A binder for this site on a HicB family protein from Flavobacteriaceae has to cover a chemically mixed surface. The site spans strands, loops and a helix, where aromatic and aliphatic side chains lie among glycines and acidic residues. The problem is to bury nonpolar surface without leaving charged groups or backbone amides stripped of water and short of a partner.

Target sequence: MKNITIIIERSNDFYWAYAENIEGLSAGGETVQEVKEGVLEAIALQKELGNFPYTDYQLTYKYDTESLLQYFKGVISNPAFERITGINQKLIHQYAVGLKKPRSAQRQKIQEGLHKLGEELLSVQL

Starting minibinder, 74 residues: MLEMLIRVYDRVVEQYGLPLGEDFDPDDFRDMNRFTALAGFAFRELFPEEARQFPHIMRDNYYPFREFIRAALQ

All structures and binding outcomes here are computed predictions, and none comes from an experiment. Each trial makes one or more swaps in the binder and is compared with the current lead, which at first is the starting design.

## Trial 1: positions 29 and 62

Phe29His + Tyr62His is computed to be strongly unfavorable. In the starting binder, Phe29 on helix 2 rests against target Phe14, Gly28, Gly29 and Glu30, while Tyr62 on helix 3 meets target Phe14 and Trp16. The variant cannot be placed reliably on the target. Smaller, more polar rings may cover these surfaces poorly, though the two effects cannot be separated.

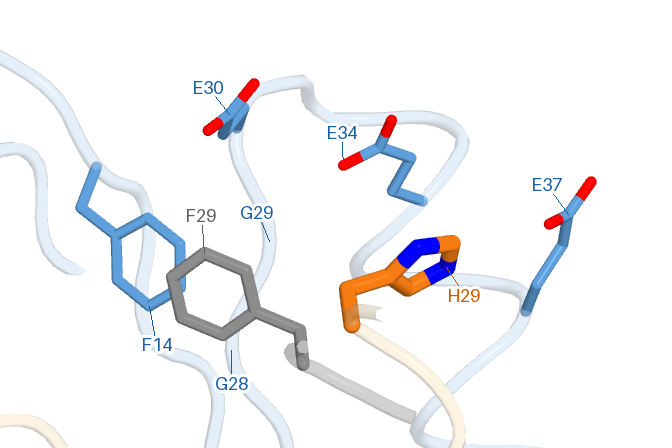
Phe29His, with the old side chain in gray, the new one in orange, and target residues including Phe14, Gly28, Gly29 and Glu30 in blue. Only one of the repeated predictions is pictured each time, with dashes for its possible hydrogen bonds; a bond that most other predictions lack is treated as absent in the text.

## Trial 2: position 58

Met58Ala leaves predicted binding essentially unchanged and is not kept. Either side chain on helix 3 only grazes target Trp16, so there appears to be little to lose.

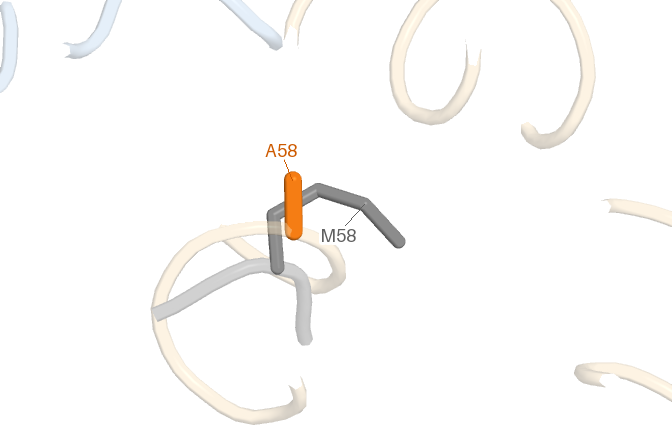
Met58Ala, with no target residue near enough to draw.

## Trial 3: positions 37 and 52

Ala37Leu + Arg52Met gives a better predicted binder, which becomes the current lead. On helix 2, Leu37 reaches target Leu45 and Gln46, where alanine made only glancing contact. On helix 3, Met52 lies against target Asn21 and Glu23, whereas arginine had no stable partner.

Binder Pro55 also gains a backbone hydrogen bond to target Trp16 and contact with Tyr18, and binder Met58 settles on that tryptophan. Binder Leu38, Phe41 and Arg44 each lose a packing contact. Closer seating of helix 3 may outweigh those losses, but neither swap can be credited alone.

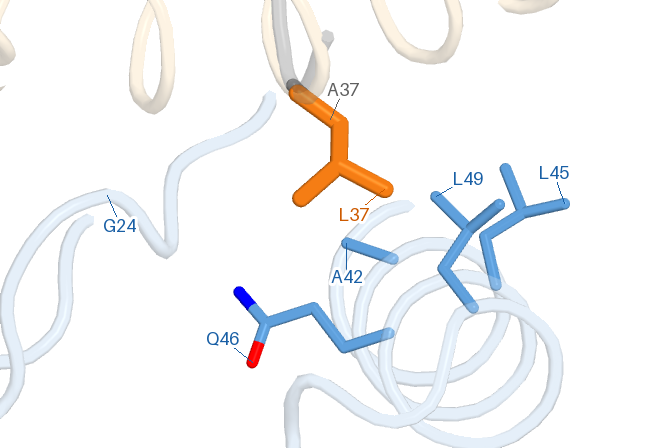
Ala37Leu beside target Ala42, Leu45, Gln46 and Leu49.

## Trial 4: position 41

Phe41Pro is computed to be unfavorable. The phenyl ring on helix 2 touches target Gln46 and Asn51, while proline keeps no lasting contact. That loss probably costs more than binder Arg44 recovers by packing against target Glu23 again.

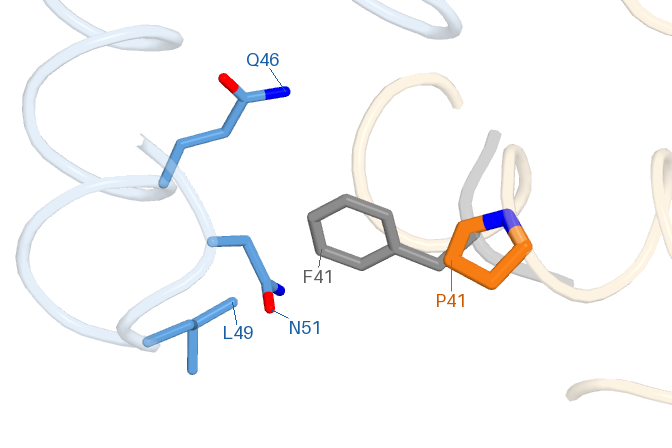
Phe41Pro with target Gln46, Leu49 and Asn51.

## Trial 5: positions 34, 37 and 55

Arg34Ala + Leu37Ala + Pro55Ser is computed to be favorable, and all three swaps pass into the current lead. Ser55 on helix 3 preserves proline's contacts and adds a hydrogen bond to target Ser26, a plausible benefit of a small hydroxyl side chain. The restored Ala37 fits against target Ala42 and makes a backbone hydrogen bond to Gln46. Binder position 34 only brushes target Leu45, before and after.

Elsewhere, binder Tyr16, Leu38 and Met52 gain contact with target Leu49, Leu45 and Ile22, respectively. Each swap's share of the improvement is unknown.

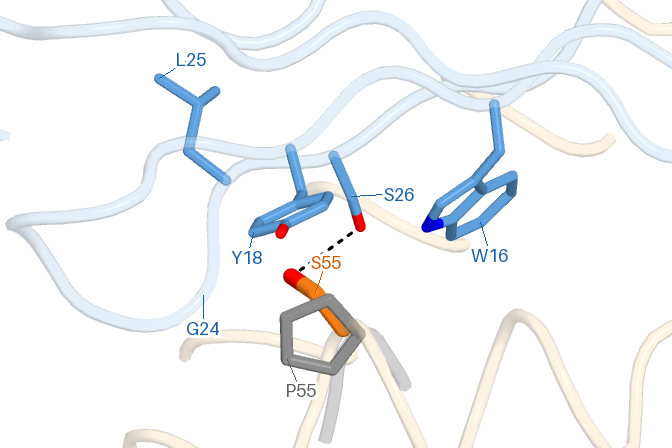
Pro55Ser among target Trp16, Tyr18 and Ser26.

## Trial 6: positions 38, 58 and 59

Leu38Gln + Met58Thr + Arg59Glu yields a far poorer predicted binder. In the current lead, Leu38 covers target Leu45, Met58 and Arg59 lie on target Trp16, and Arg59 forms a salt bridge with target Glu9. No dependable arrangement emerges for the variant. Charge repulsion and lost nonpolar packing are both reasonable explanations.

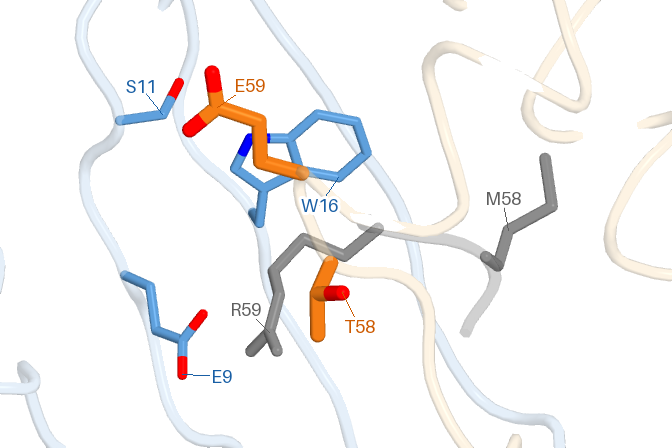
Arg59Glu and Met58Thr near target Glu9, Ser11 and Trp16.

## Trial 7: positions 29 and 37

With Phe29Tyr + Ala37Gly, the design is a poorer predicted binder. Tyr29 stays over target Gly28 and Gly29 but exchanges Phe14 for Glu34. Gly37 gives up the contact with target Ala42 and the backbone bond to Gln46, and binder Met52 leaves target Ile22. Glycine may also loosen helix 2, although this trial alone cannot assign the cost.

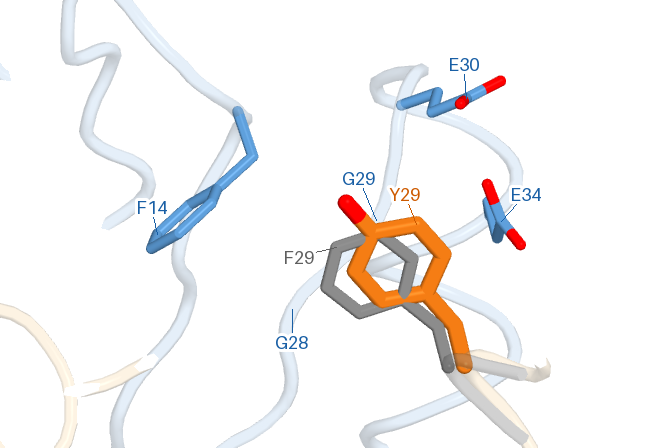
Phe29Tyr with target Phe14, Gly28, Gly29, Glu30 and Glu34.

## Trial 8: position 72

Ala72Arg is computed to be neutral, and the current lead stands. Near the end of helix 3, neither residue engages the target consistently.

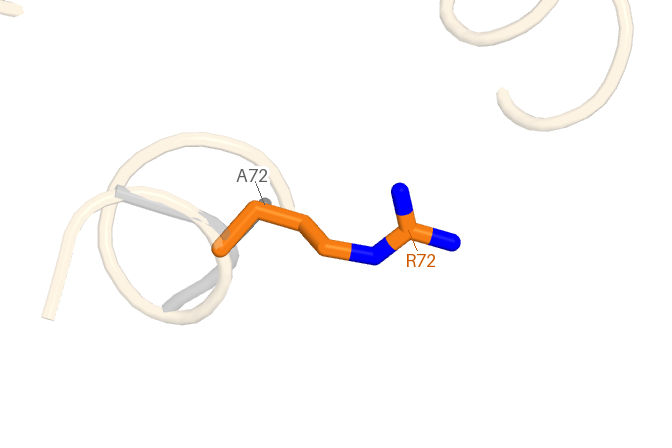
Ala72Arg, with no target residue within drawing range.

## Trial 9: positions 29 and 54

A much poorer predicted binder results from Phe29Ser + Phe54Thr. Ser29 hardly reaches the surface that the ring covered, although Thr54 on helix 3 gains contact with target Gly24. Binder Ala37 loses its bond to target Gln46, and binder Arg44 trades its salt bridge with target Glu23 for a hydrogen bond to that residue's backbone. Glycines leave a flat patch suited to a ring, so uncovering target Gly28 and Gly29 is a likely contributor.

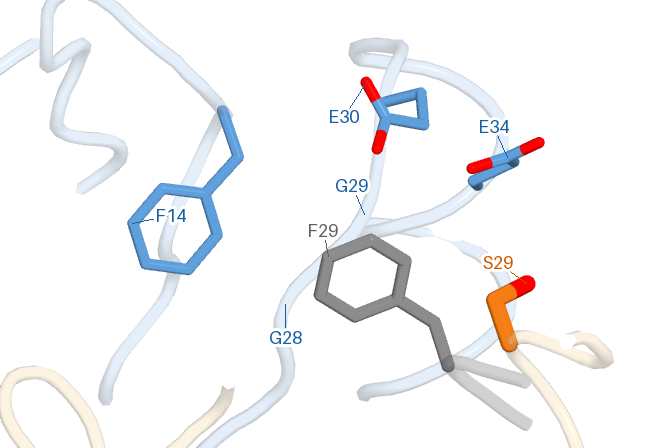
Phe29Ser facing target Phe14, Gly28, Gly29 and Glu34.

## Trial 10: positions 51 and 62

Ala51Leu + Tyr62Glu, both on helix 3, is computed to be unfavorable. Leu51 touches target Glu23 just as alanine does. Glu62 keeps tyrosine's contact with target Phe14 but loses Trp16, suggesting that a carboxylate is a poor substitute for a ring beside these aromatics. A new hydrogen bond from binder His56 to target Glu9 does not rescue the pair.

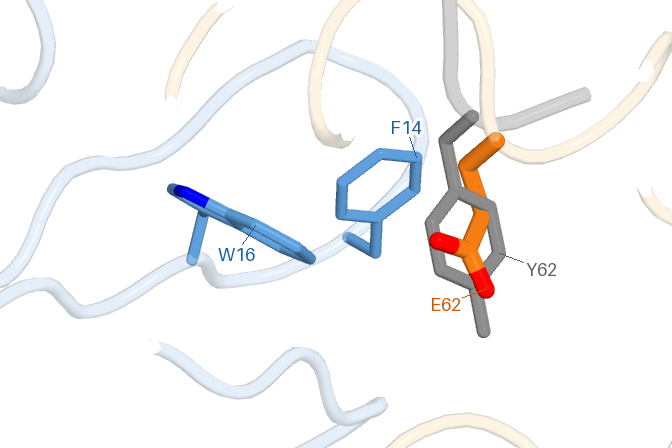
Tyr62Glu beside target Phe14 and Trp16.

## Trial 11: positions 37 and 41

Ala37His + Phe41Glu makes a far poorer predicted binder. His37 meets target Glu41, Ala42 and Leu45 and hydrogen bonds to the backbone of Ser26 and Gly38. The binder's new Glu41 touches target Leu49 and bonds to Asn51. The backbone bond to target Gln46 disappears, as does binder Tyr16's contact with target Leu49. These contacts do not readily explain so large a decline, though burying polar groups may be costly.

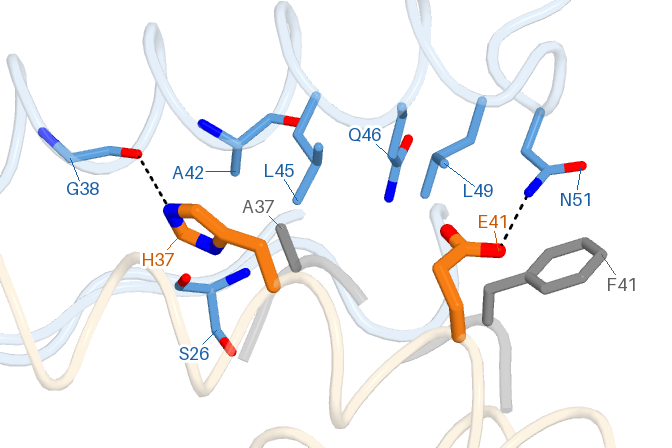
Ala37His and Phe41Glu with target Ser26, Gly38, Ala42, Leu45, Leu49 and Asn51.

## Trial 12: positions 29, 52 and 55

Phe29Met + Met52Arg + Ser55Pro is computed to be highly unfavorable. The variant has no trustworthy bound structure to interpret. It removes the ring over the target's glycines, the methionine along target Asn21 to Glu23, and the serine that bonds to target Ser26, any of which could matter.

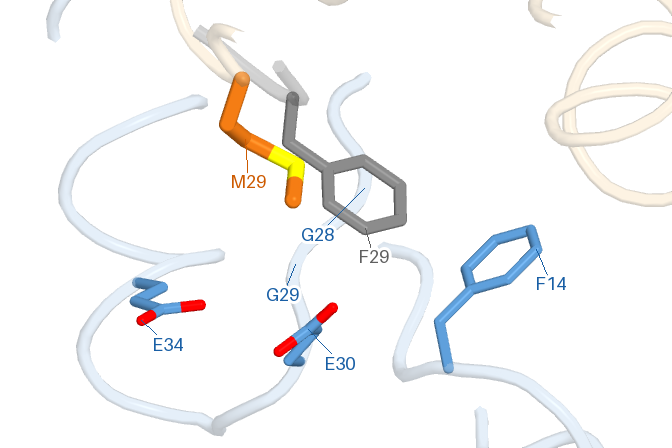
Phe29Met near target Phe14, Gly28, Gly29 and Glu30.

## Trial 13: position 29

Phe29Tyr alone makes no appreciable difference to predicted binding and is not adopted. The ring still covers target Gly28 and Gly29, losing Phe14 but gaining Glu34 and a hydrogen bond to Glu30. This points to Ala37Gly as the liability in trial 7, at least alongside tyrosine.

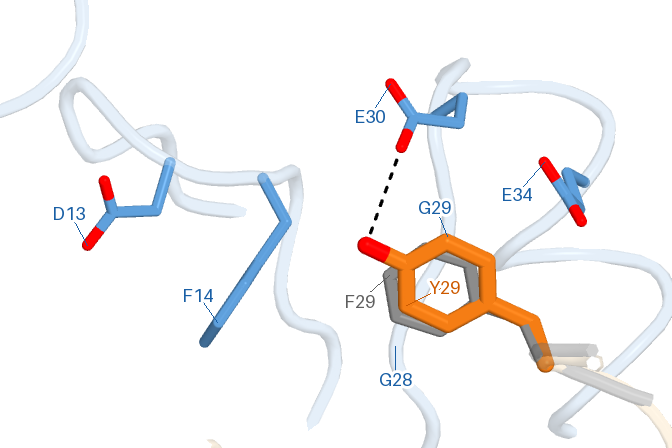
Phe29Tyr among target Asp13, Phe14, Gly28, Gly29, Glu30 and Glu34.

## Trial 14: positions 30, 37 and 55

Arg30Met + Ala37Lys + Ser55Val produces a much poorer predicted binder. On helix 2, Met30 touches target Glu34 but cannot keep arginine's salt bridge to target Glu41. Lys37 takes over that pairing while losing the backbone bond to target Gln46. Val55 contacts target Ser26 without a hydroxyl to bond to it. The added packing and the relocated salt bridge apparently fail to replace the original polar interactions.

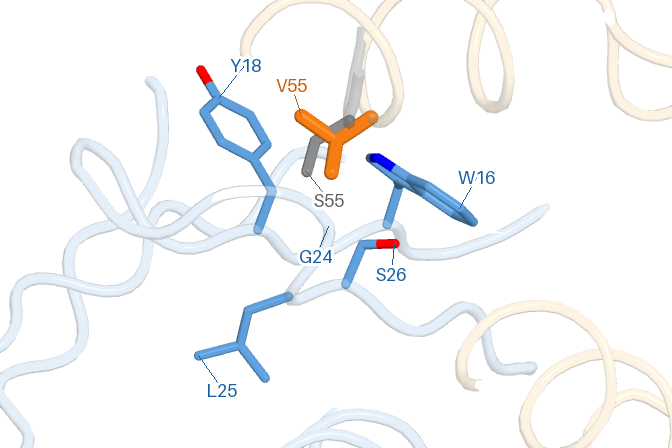
Ser55Val with target Trp16, Tyr18, Gly24 and Ser26.

## Trial 15: position 54

Phe54Tyr is computed to be about neutral, leaving the current lead in place. Tyr54 sits more closely on target Gly24, and binder Ala37 reaches target Leu45. These gains seem to be offset as binder Tyr16 and Leu38 lose packing on the target helix and the backbone bond to target Gln46 breaks.

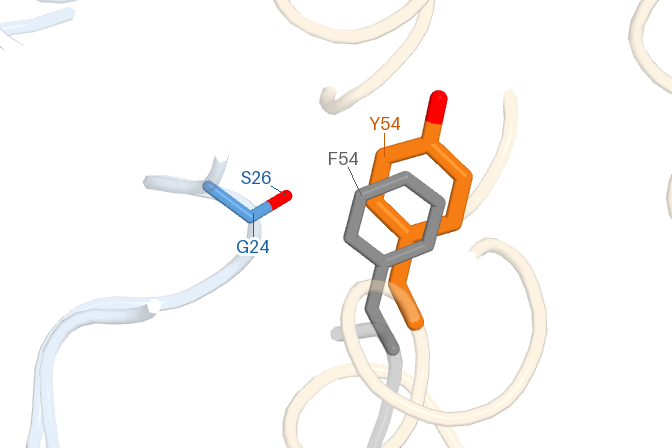
Phe54Tyr next to target Gly24 and Ser26.

## Trial 16: positions 29, 37 and 58

Phe29His + Ala37Met + Met58Val is computed to be very unfavorable. The binder's placement is too uncertain to read new contacts. As in trial 1, a polar ring replaces the phenyl over the target's glycines, but extra bulk beside target Ala42 or a shorter reach toward Trp16 could also contribute.

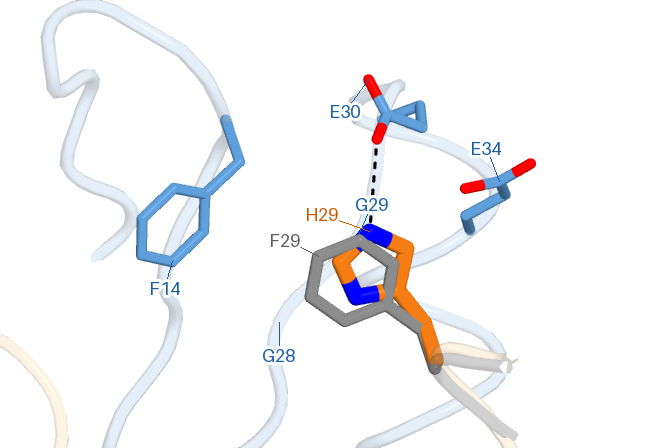
Phe29His with target Phe14, Gly28, Gly29 and Glu30.

## Trial 17: positions 29, 41 and 51

Phe29Trp + Phe41Leu + Ala51Leu gives a comparable predicted binder and is not carried forward. Trp29 covers target Phe14, Gly28 and Gly29 and hydrogen bonds to Glu30. Leu41 meets target Gln46 and Asn51, and Leu51 stays on target Glu23, which loses its salt bridge with binder Arg44. A larger ring seems to fit at position 29, though gains and losses may be cancelling.

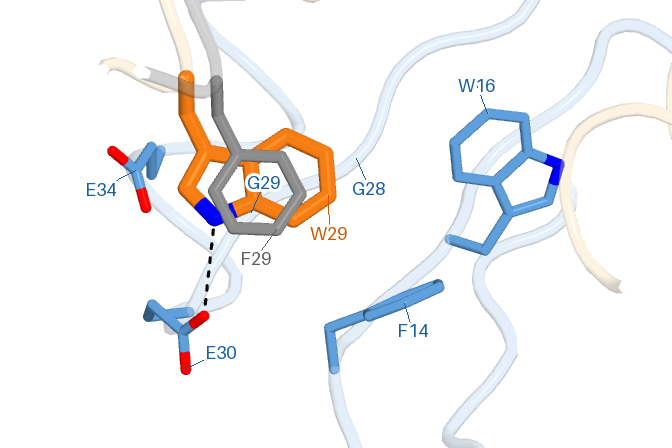
Phe29Trp among target Phe14, Trp16, Gly28, Gly29 and Glu30.

## Trial 18: positions 41, 52 and 59

Phe41Trp + Met52Tyr + Arg59Phe is a poorer predicted binder. Phe59 spreads over target Phe14, Trp16, Ala27 and Gly28 but forfeits the salt bridge to Glu9. Tyr52 retains target Glu23 while losing Asn21 and Ile22, and Trp41 only skims target Asn51. Binder Ser55 also loses its backbone bond to target Trp16 and its contact with Tyr18, so the bulky rings may be unseating helix 3.

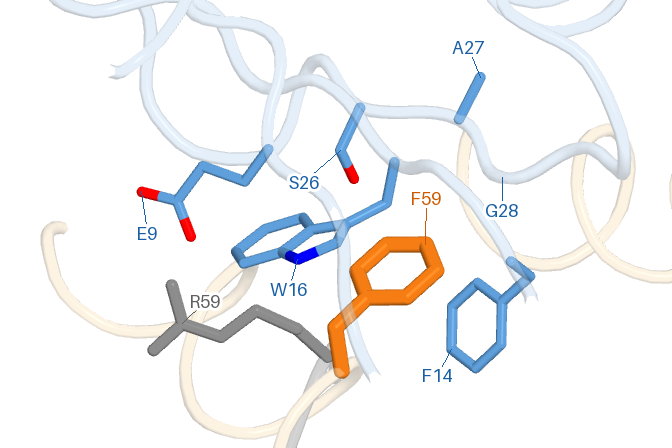
Arg59Phe with target Glu9, Phe14, Trp16, Ala27 and Gly28.

## Trial 19: position 41

Phe41Pro is computed to be favorable this time and enters the current lead. Proline contacts target Asn51, as phenylalanine did. In trial 4, the same swap lost both target Gln46 and Asn51, in a binder that differed at positions 34, 37 and 55. That context may explain why the penalty disappears, but the contacts do not explain the gain.

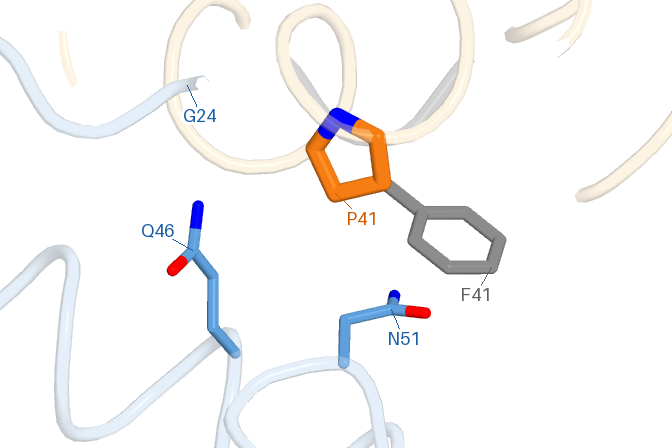
Phe41Pro with target Gly24, Gln46 and Asn51.

## The resulting interface

The best design overall comes from trial 19 and carries Arg34Ala + Phe41Pro + Arg52Met + Pro55Ser. It is a far better predicted binder than the starting design, and its interface is modelled with confidence.

Final sequence: MLEMLIRVYDRVVEQYGLPLGEDFDPDDFRDMNAFTALAGPAFRELFPEEAMQFSHIMRDNYYPFREFIRAALQ

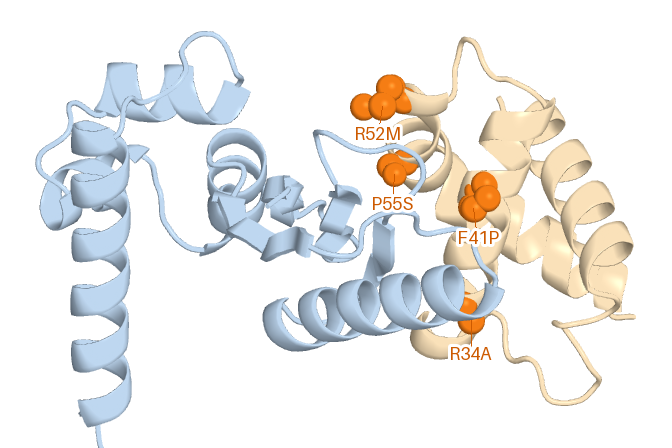
The final complex, with the target in pale blue, the binder in pale orange, and side chains that differ from the start as orange spheres.

On binder helix 2, the predictions favor a large, mostly nonpolar ring at position 29 over target Gly28 and Gly29. Phenylalanine and tyrosine serve about equally and tryptophan appears tolerated, whereas every combination containing histidine, serine or methionine there fares much worse. Alanine suits position 37 beside target Ala42. Leucine there also appears in an improved design, but glycine, histidine, lysine and methionine occur only in poorer ones. The favored helix also places Arg30 against target Glu41, Leu38 on target Leu45, and the untested Asn33 at the backbone of target Gly28. Proline at binder position 41 is favored in the setting where it still reaches target Asn51.

On helix 3, the favored designs have a flexible Met52 along the target's Asn21 to Glu23 loop and a small, hydrogen-bonding Ser55 at target Ser26. They keep a positive Arg59 opposite target Glu9 and an aromatic Tyr62 against target Phe14 and Trp16. Because most swaps are made together, these preferences remain inferences. On that basis, the predictions argue against acidic side chains at binder positions 41, 59 and 62, and against trading established hydrogen bonds or salt bridges for extra bulk.